# Substitutions in an antibody Fv directed at a rat S100 protein

The target is an S100 calcium-binding protein from Rattus norvegicus: MAQNLTSTEQEIMELLMILQEFSVKKIDKLDVQEVKRLFREELPNFLKAMDEATKNKILNDKGKEMPFDEIWDMIGRMALEYRKKNSNALKD

Starting Fv, with heavy (HC) and light (LC) chains each numbered sequentially: VH: QVQLVQSGAEVKKPGASVKVSCKVSGYSITGLDTHWVRQAPGKGLEWMGGFFPYYDVAIYAQKFQGRVTMTEDTSTDTAYMELSSLRSEDTAVYYCATRDISQKGGARIDPWGRGTLVTVSS VL: QSALTQPPSASGSPGQSVTISCTGTSSDVRSLRYVSWYQQHPGKAPKLMIYEVSKRASGVPDRFSGSKSGNTASLTVSGLQAEDEADYYCSSSDPSGSRAVFGTGTKVTVL

Predicted complex (target, then binder):
Amino acid sequence: MAQNLTSTEQEIMELLMILQEFSVKKIDKLDVQEVKRLFREELPNFLKAMDEATKNKILNDKGKEMPFDEIWDMIGRMALEYRKKNSNALKD
Amino acid sequence: QVQLVQSGAEVKKPGASVKVSCKVSGYSITGLDTHWVRQAPGKGLEWMGGFFPYYDVAIYAQKFQGRVTMTEDTSTDTAYMELSSLRSEDTAVYYCATRDISQKGGARIDPWGRGTLVTVSS
Amino acid sequence: QSALTQPPSASGSPGQSVTISCTGTSSDVRSLRYVSWYQQHPGKAPKLMIYEVSKRASGVPDRFSGSKSGNTASLTVSGLQAEDEADYYCSSSDPSGSRAVFGTGTKVTVL
Repeated sequence: MAQNLTSTEQEIMELLMILQEFSVKKIDKLDVQEVKRLFREELPNFLKAMDEATKNKILNDKGKEMPFDEIWDMIGRMALEYRKKNSNALKD
Repeated sequence: QVQLVQSGAEVKKPGASVKVSCKVSGYSITGLDTHWVRQAPGKGLEWMGGFFPYYDVAIYAQKFQGRVTMTEDTSTDTAYMELSSLRSEDTAVYYCATRDISQKGGARIDPWGRGTLVTVSS
Repeated sequence: QSALTQPPSASGSPGQSVTISCTGTSSDVRSLRYVSWYQQHPGKAPKLMIYEVSKRASGVPDRFSGSKSGNTASLTVSGLQAEDEADYYCSSSDPSGSRAVFGTGTKVTVL
């Protein structure tokens, strides 16, 4: 039953629900324009932290639909990159 | 046209549970996200959670995690919200409200049921 | 957990305009992208007036308008009429509609 999910699992399901809102066809994939909109609208700070070469690689996968597992992996990498760039561990 | 008919008012003692129903007519409940929102007397609106049938998942506000269960019966097009371990501060009007899953817009919740008064008194 | 902050009251004479603010905190990562406004008359259920910041719900007259700037959303009621006297709530959520947060509410009085 749905009530058996932990609060963390519910947050993860909520992220999947958000990804689905960006799919015009309501399928478990986003095209490149939908991914751009997702990143710009929901992940602007992560997007800003990405280097330009990585941004261009994503944008140049033209005509390709990205399944949610690929998008999920990318979001995870973006979060880790954001943490690295904003970590006090650099201690200039 | 979507219509929501909620169950009648309830009076409960502290420690009991309440199960409020919300029957959907004019639309299949599987095409709707169903939200539950309560309003204590003289207070504002408080989101409790929702049931999202496309994903077969309920999402609960942290405050109610562990006390609330939201379910649906598709054969009767009826949503249910059960709140356990009732306290006097749970006295409120409990609304069901829906969002058409074919429409975009996160906080587009329409229509609302007329509400179910739950009174918790000793 | 945190509510959106609204003024507790606002008032205007018939034909005037009233603007209601709805302010999120800097810690609210939703940024008010999916803001709705609800009207509630005494003893009645809330009614959706505005969604997605500025889009009017079906049947809502165009004298109701919504906007936002930064962490503040606004509802403006122009051409104020007696039936506009009600409580007004803003709400913000994620794009899926989950985890909605409601504002503290504003009572509009028509003088």

All structures and binding effects are computed rather than measured, and may be mistaken.

## HC CDR2 and the target's methionines

The HC Tyr55→Arg variant is set against the starting sequence, and its predicted binding is far inferior. Tyr55, in CDR2, rests against target Met13, Met17 and Gln20, whereas the arginine variant cannot be placed reliably on the target. An aromatic ring plausibly suits these nonpolar methionines better than a charged group does. The starting Fv remains the parent sequence.

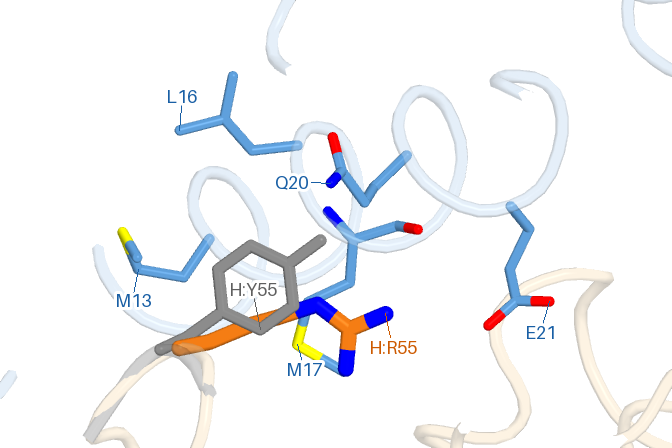
HC Tyr55→Arg, overlaid on the parent pose, with the old side chain in gray, the new in orange, and target Met13, Leu16, Met17, Gln20 and Glu21 in blue. In every panel, a dashed line is a polar contact in that particular model; only those that persist from model to model count as bonds in the text.

## LC CDR3 and the target's glutamates

Per the model, LC Asp94→Arg together with LC Pro95→Ser, both in CDR3, probably boosts affinity. Asp94 lies against target Ile18 and Glu14, bringing like charges together. Arg94 keeps the Ile18 contact and forms salt bridges with target Glu21 and Glu42. Pro95 touches target Ile18, Glu21, Phe22 and Glu42, of which Ser95 retains only Glu21, while HC Ile59 gains contact with target Glu14. Replacing repulsion with attraction is a likely explanation, although neither substitution is tested alone. Both enter the parent sequence.

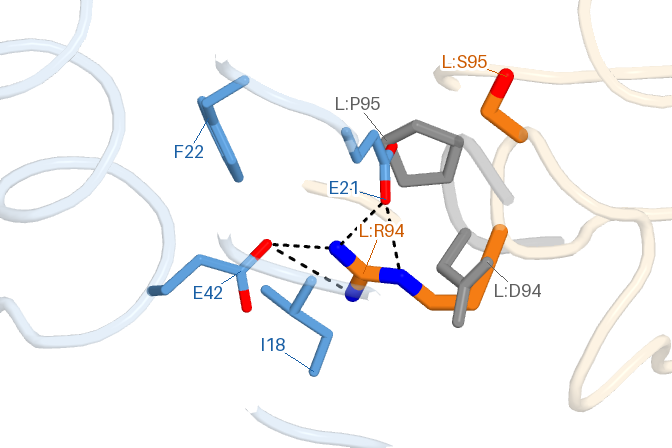
LC Asp94→Arg and Pro95→Ser with target Ile18, Glu21, Phe22 and Glu42, the parent overlaid on the new pose.

## The interface margins in HC CDR2 and LC CDR1

Swapped into the parent sequence, HC Phe51→Pro in CDR2 and LC Val29→Tyr in CDR1 severely impair predicted binding. Neither position holds a persistent target contact before or after, and HC Lys104 gains hydrogen bonds to the backbone of target Glu21 and Ser23. The contacts do not explain the loss, though a proline or a bulky tyrosine might distort its own loop. Neither substitution is kept.

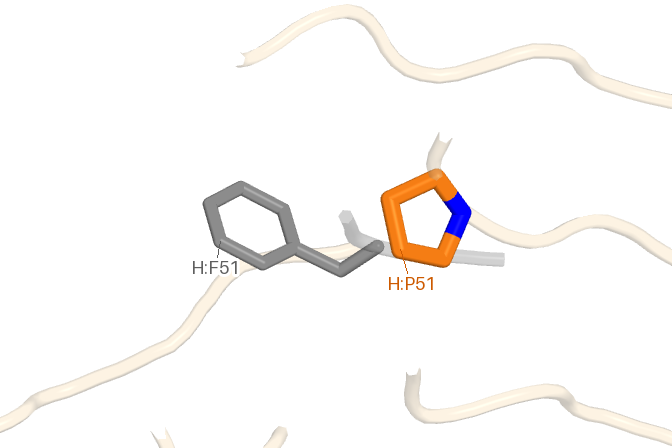
HC Phe51→Pro, with the parent overlaid on the new pose and no target residue near enough to draw.

LC Arg30→His, in CDR1, is flagged as possibly neutral for predicted affinity. Arg30 only grazes target Glu42, and His30 has no lasting contact. Nearby, LC Arg33 gains a hydrogen bond to the backbone of target Glu41, and LC Tyr34 to target Glu42. Little appears to depend on Arg30 in this background, and the parent sequence is unchanged.

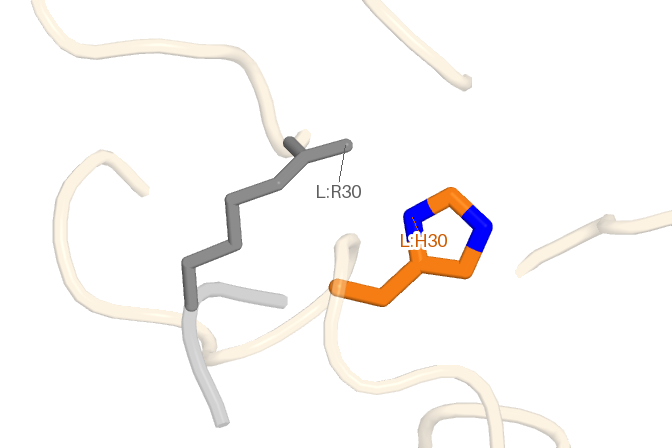
LC Arg30→His, with the parent overlaid on the new pose and no target residue within drawing range.

## The surface around target Glu14 and Met17

LC Ser98→Lys, in CDR3, seems to diminish predicted affinity. Ser98 makes only glancing contact with target Glu14, while the longer lysine lies along target Met17 and forms a salt bridge with Glu21. HC Ile59 also reaches Met17, but LC Ser95 loses its contact with Glu21. Because LC Arg94 already pairs with that glutamate, another positive charge may add more crowding than attraction. The parent sequence keeps serine.

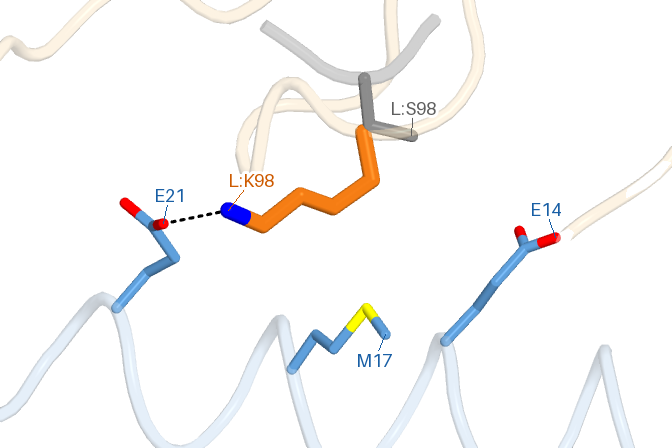
LC Ser98→Lys with target Glu14, Met17 and Glu21.

The computed outcome of HC Phe52→Val with HC Ile59→Val, both in CDR2, is a large loss of binding. Val52 still meets target Met17, as Phe52 does. Ile59 contacts target Gln10 and Glu14, but Val59 reaches only Glu14, and HC Tyr55 parts from target Gln20. The smaller side chains probably fill the interface less well, though their separate effects are unknown. The design is set aside.

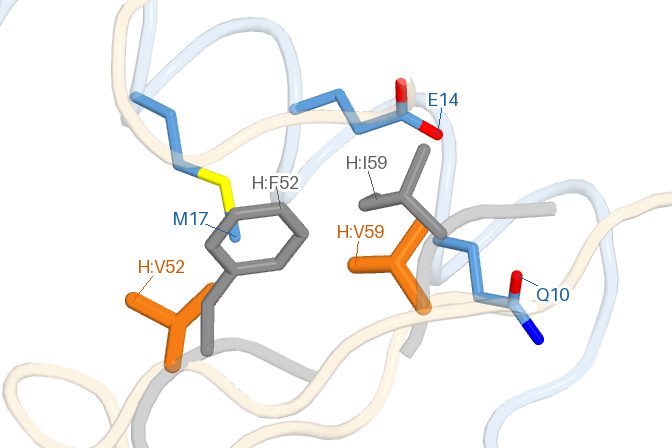
HC Phe52→Val and Ile59→Val with target Gln10, Glu14 and Met17.

The LC Ser98→Asn variant is compared with the parent sequence, and its modelled binding is superior. The marginal contact of serine with target Glu14 becomes a hydrogen bond, and LC Arg94 settles against target Glu21. The neutral amide appears long enough to donate a hydrogen bond to the carboxylate without adding charge to CDR3, as lysine does. Asn98 is carried forward.

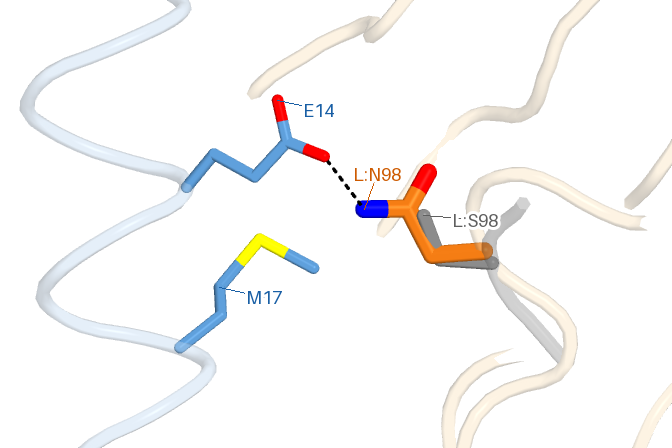
LC Ser98→Asn with target Glu14 and Met17.

## The polar contacts of LC CDR3

Per the model, LC Arg99→Asn probably lowers affinity sharply. Arg99 lies against target Glu14 and forms a salt bridge with it, whereas Asn99 scarcely reaches it. The pose shifts, and LC Arg94 loses its salt bridges to target Glu21 and Glu42. New HC contacts with target Ala2, Leu5 and Gln10 do not compensate. Arg99 may therefore anchor the whole loop, and it is retained.

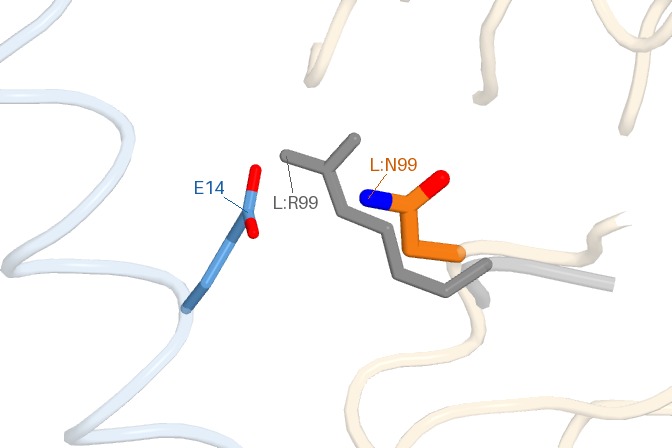
LC Arg99→Asn with target Glu14.

Introduced into the parent sequence, LC Ser95→Thr greatly impairs predicted binding. Threonine keeps serine's contact with target Glu21 and adds Ile18, and further contacts appear, including a hydrogen bond from LC Tyr34 to Glu21. However, LC Arg94 loses its packing and salt bridge with Glu21, and LC Asn98 its hydrogen bond to target Glu14. Branching next to the backbone may displace these neighbors. Ser95 stays.

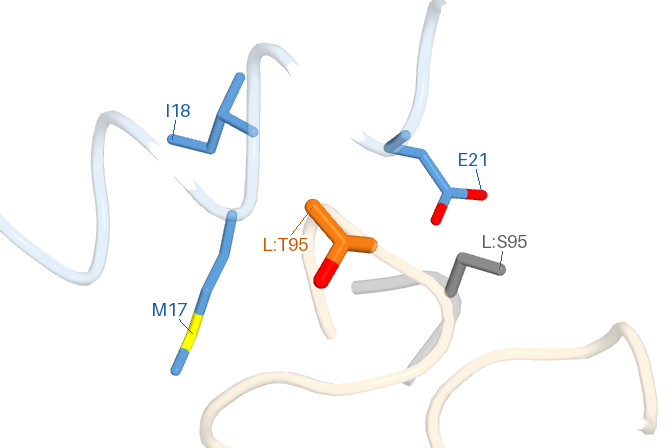
LC Ser95→Thr with target Met17, Ile18 and Glu21.

## HC CDR2 and the target's N-terminus

HC Asp56→Pro seems to enhance predicted affinity. Aspartate only brushes target Met1 and Gln3, whereas proline sits against Ala2. HC Phe51 also gains contact with Ala2, and HC Ile59 with target Met17. At target Glu41, a hydrogen bond from LC Arg30 to the backbone appears as a salt bridge from LC Arg33 disappears. The rigid, nonpolar ring may both suit alanine and steady CDR2. Pro56 joins the parent sequence.

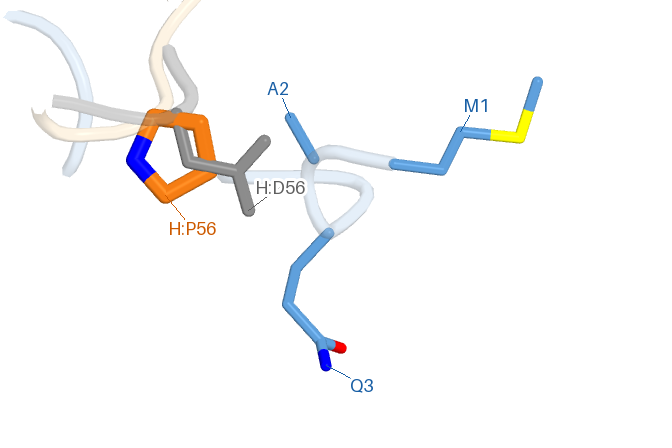
HC Asp56→Pro with target Met1, Ala2 and Gln3.

## The nonpolar and acidic patches together

The predicted outcome of HC Tyr55→Asp in CDR2 with LC Arg33→Asp in CDR1 is a large loss of binding. Tyr55 covers target Met13, Leu16 and Met17, but Asp55 meets only Met13. The salt bridge from Arg33 to target Glu42 gives way to a faint contact between Asp33 and target Glu41. The pose moves, and although HC Tyr54 gains target Gln20 and Asp28, LC Arg94 loses Ile18 and its salt bridge to Glu21. Aspartate plausibly suits neither patch, but the effects cannot be separated. Neither substitution is adopted.

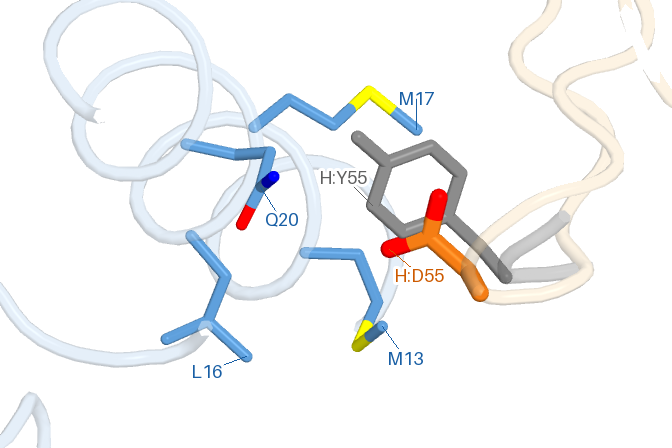
HC Tyr55→Asp with target Met13, Leu16, Met17 and Gln20.

The design combining HC Pro56→Gly in CDR2 and LC Arg94→Leu in CDR3 is set against the parent sequence, and its computed binding is far inferior. Glycine keeps only a trace of proline's contact with target Ala2. Leucine just skims target Ile18 and cannot reproduce arginine's salt bridges to Glu21 and Glu42. LC Asn98 also loses its hydrogen bond to target Glu14. Lost charge pairing and a looser HC loop could both contribute, and the parent sequence stands.

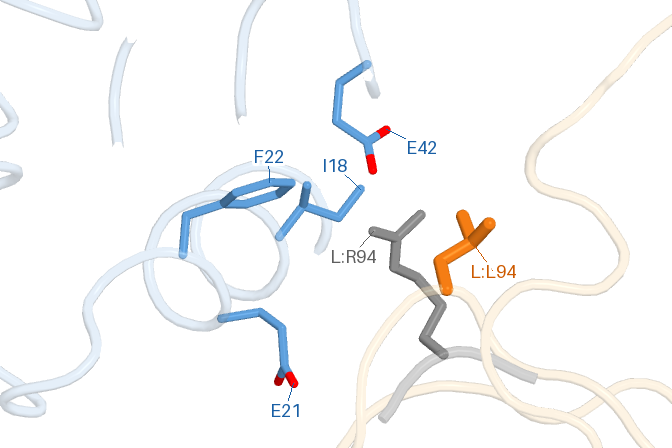
LC Arg94→Leu with target Ile18, Glu21, Phe22 and Glu42.

## The target helix from Gln10 to Glu21

Per the model, HC Ile59→Asn, in CDR2, probably lowers affinity. Isoleucine spans target Gln10, Glu14 and Met17 on successive helical turns, while asparagine touches them only lightly. LC Ser95 gains a backbone hydrogen bond to target Glu21, and LC Arg99 fits closer against Glu14, but these apparently do not replace the nonpolar packing. Ile59 is kept.

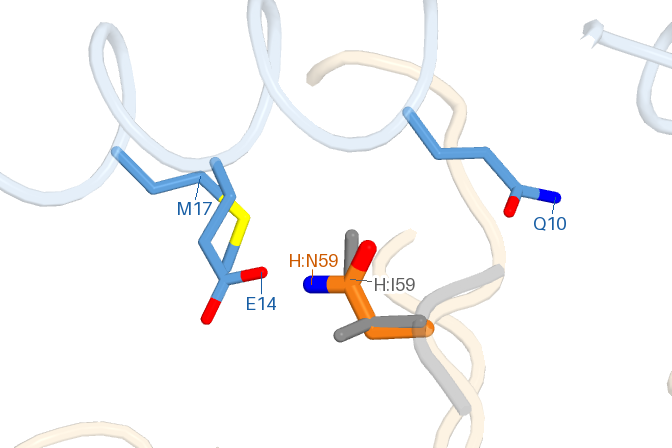
HC Ile59→Asn with target Gln10, Glu14 and Met17.

HC Tyr54→Arg, also in CDR2, is flagged for a possible large loss of predicted affinity. Tyrosine hardly contacts target Ile27, and arginine instead forms a salt bridge with target Glu21. Meanwhile, HC Val57 leaves target Leu5, and the hydrogen bonds from LC Arg30 to the target Glu41 backbone and from LC Asn98 to target Glu14 are lost. The new pairing may come at the expense of the wider fit. Tyr54 remains.

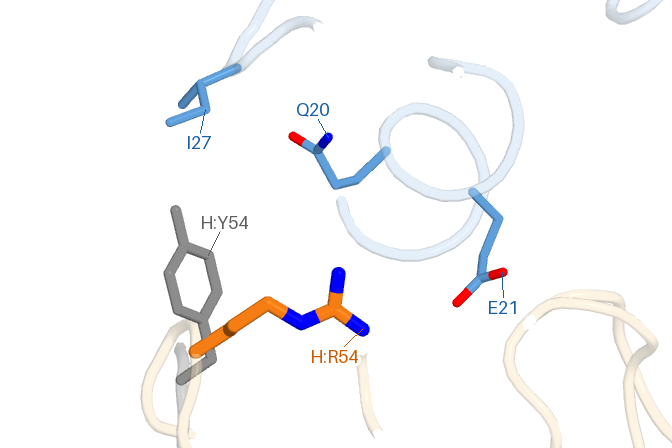
HC Tyr54→Arg with target Gln20, Glu21 and Ile27.

LC Ser95→Lys, in CDR3, seems to leave predicted affinity intact. Serine is now only in slight contact with target Glu21, and lysine lies against it without forming a salt bridge. LC Arg33 regains its salt bridge to target Glu41, while HC Ile59 loses target Met17. These changes may roughly cancel, and the parent sequence is retained.

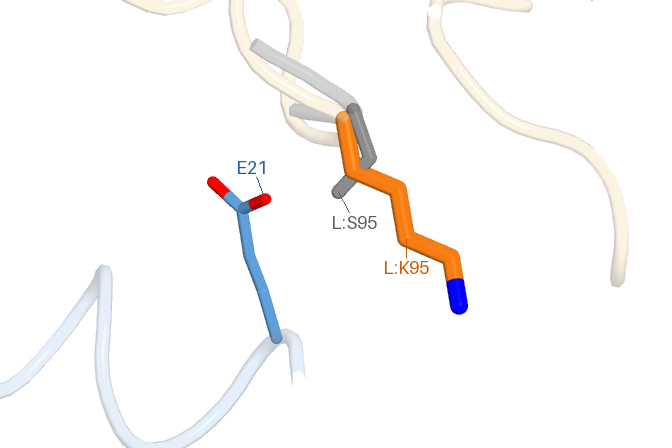
LC Ser95→Lys with target Glu21.

## The whole interface

The best design carries HC Asp56→Pro with LC Asp94→Arg, Pro95→Ser and Ser98→Asn. It is predicted to bind far better than the starting Fv, and its interface is modelled with confidence.

Final sequence: VH: QVQLVQSGAEVKKPGASVKVSCKVSGYSITGLDTHWVRQAPGKGLEWMGGFFPYYPVAIYAQKFQGRVTMTEDTSTDTAYMELSSLRSEDTAVYYCATRDISQKGGARIDPWGRGTLVTVSS VL: QSALTQPPSASGSPGQSVTISCTGTSSDVRSLRYVSWYQQHPGKAPKLMIYEVSKRASGVPDRFSGSKSGNTASLTVSGLQAEDEADYYCSSSRSSGNRAVFGTGTKVTVL

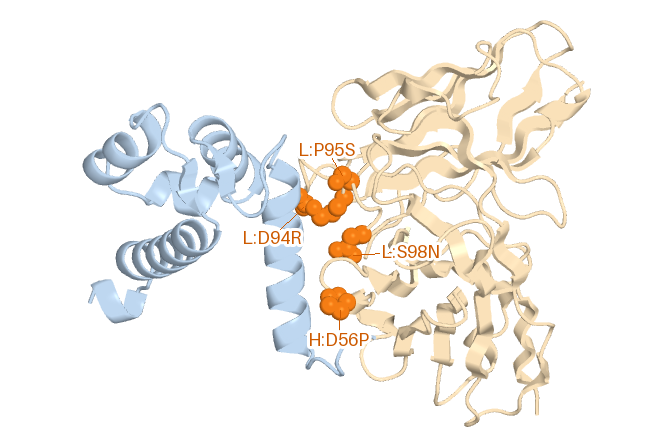
The final complex, with the target in pale blue, the Fv in pale orange, and side chains that differ from the start as orange spheres.

On the HC, the predictions favor aromatic and nonpolar side chains in CDR2. Tyr55 covers target Met13, Leu16 and Met17, supported by Phe52 at Met17 and Val57 at Leu5, Gln10 and Met13. Ile59 lies along the target helix, and Pro56 and Phe51 meet target Ala2.

On the LC, they favor arginines matched to particular target glutamates: Arg94 with Glu21 and Glu42, Arg99 with Glu14, and Arg33 with Glu42. A neutral hydrogen-bond donor, asparagine, is preferred at LC position 98, while position 95 accepts serine or lysine but not the branched threonine.

The predictions disfavor charge at HC position 55, a small polar residue at HC position 59 and, on the evidence of paired substitutions, aspartates facing the target's glutamates. Extra positive charge is not enough, since HC Arg54 and LC Lys98 each pair with target Glu21 yet lower predicted affinity. A new contact is best judged together with the contacts it displaces.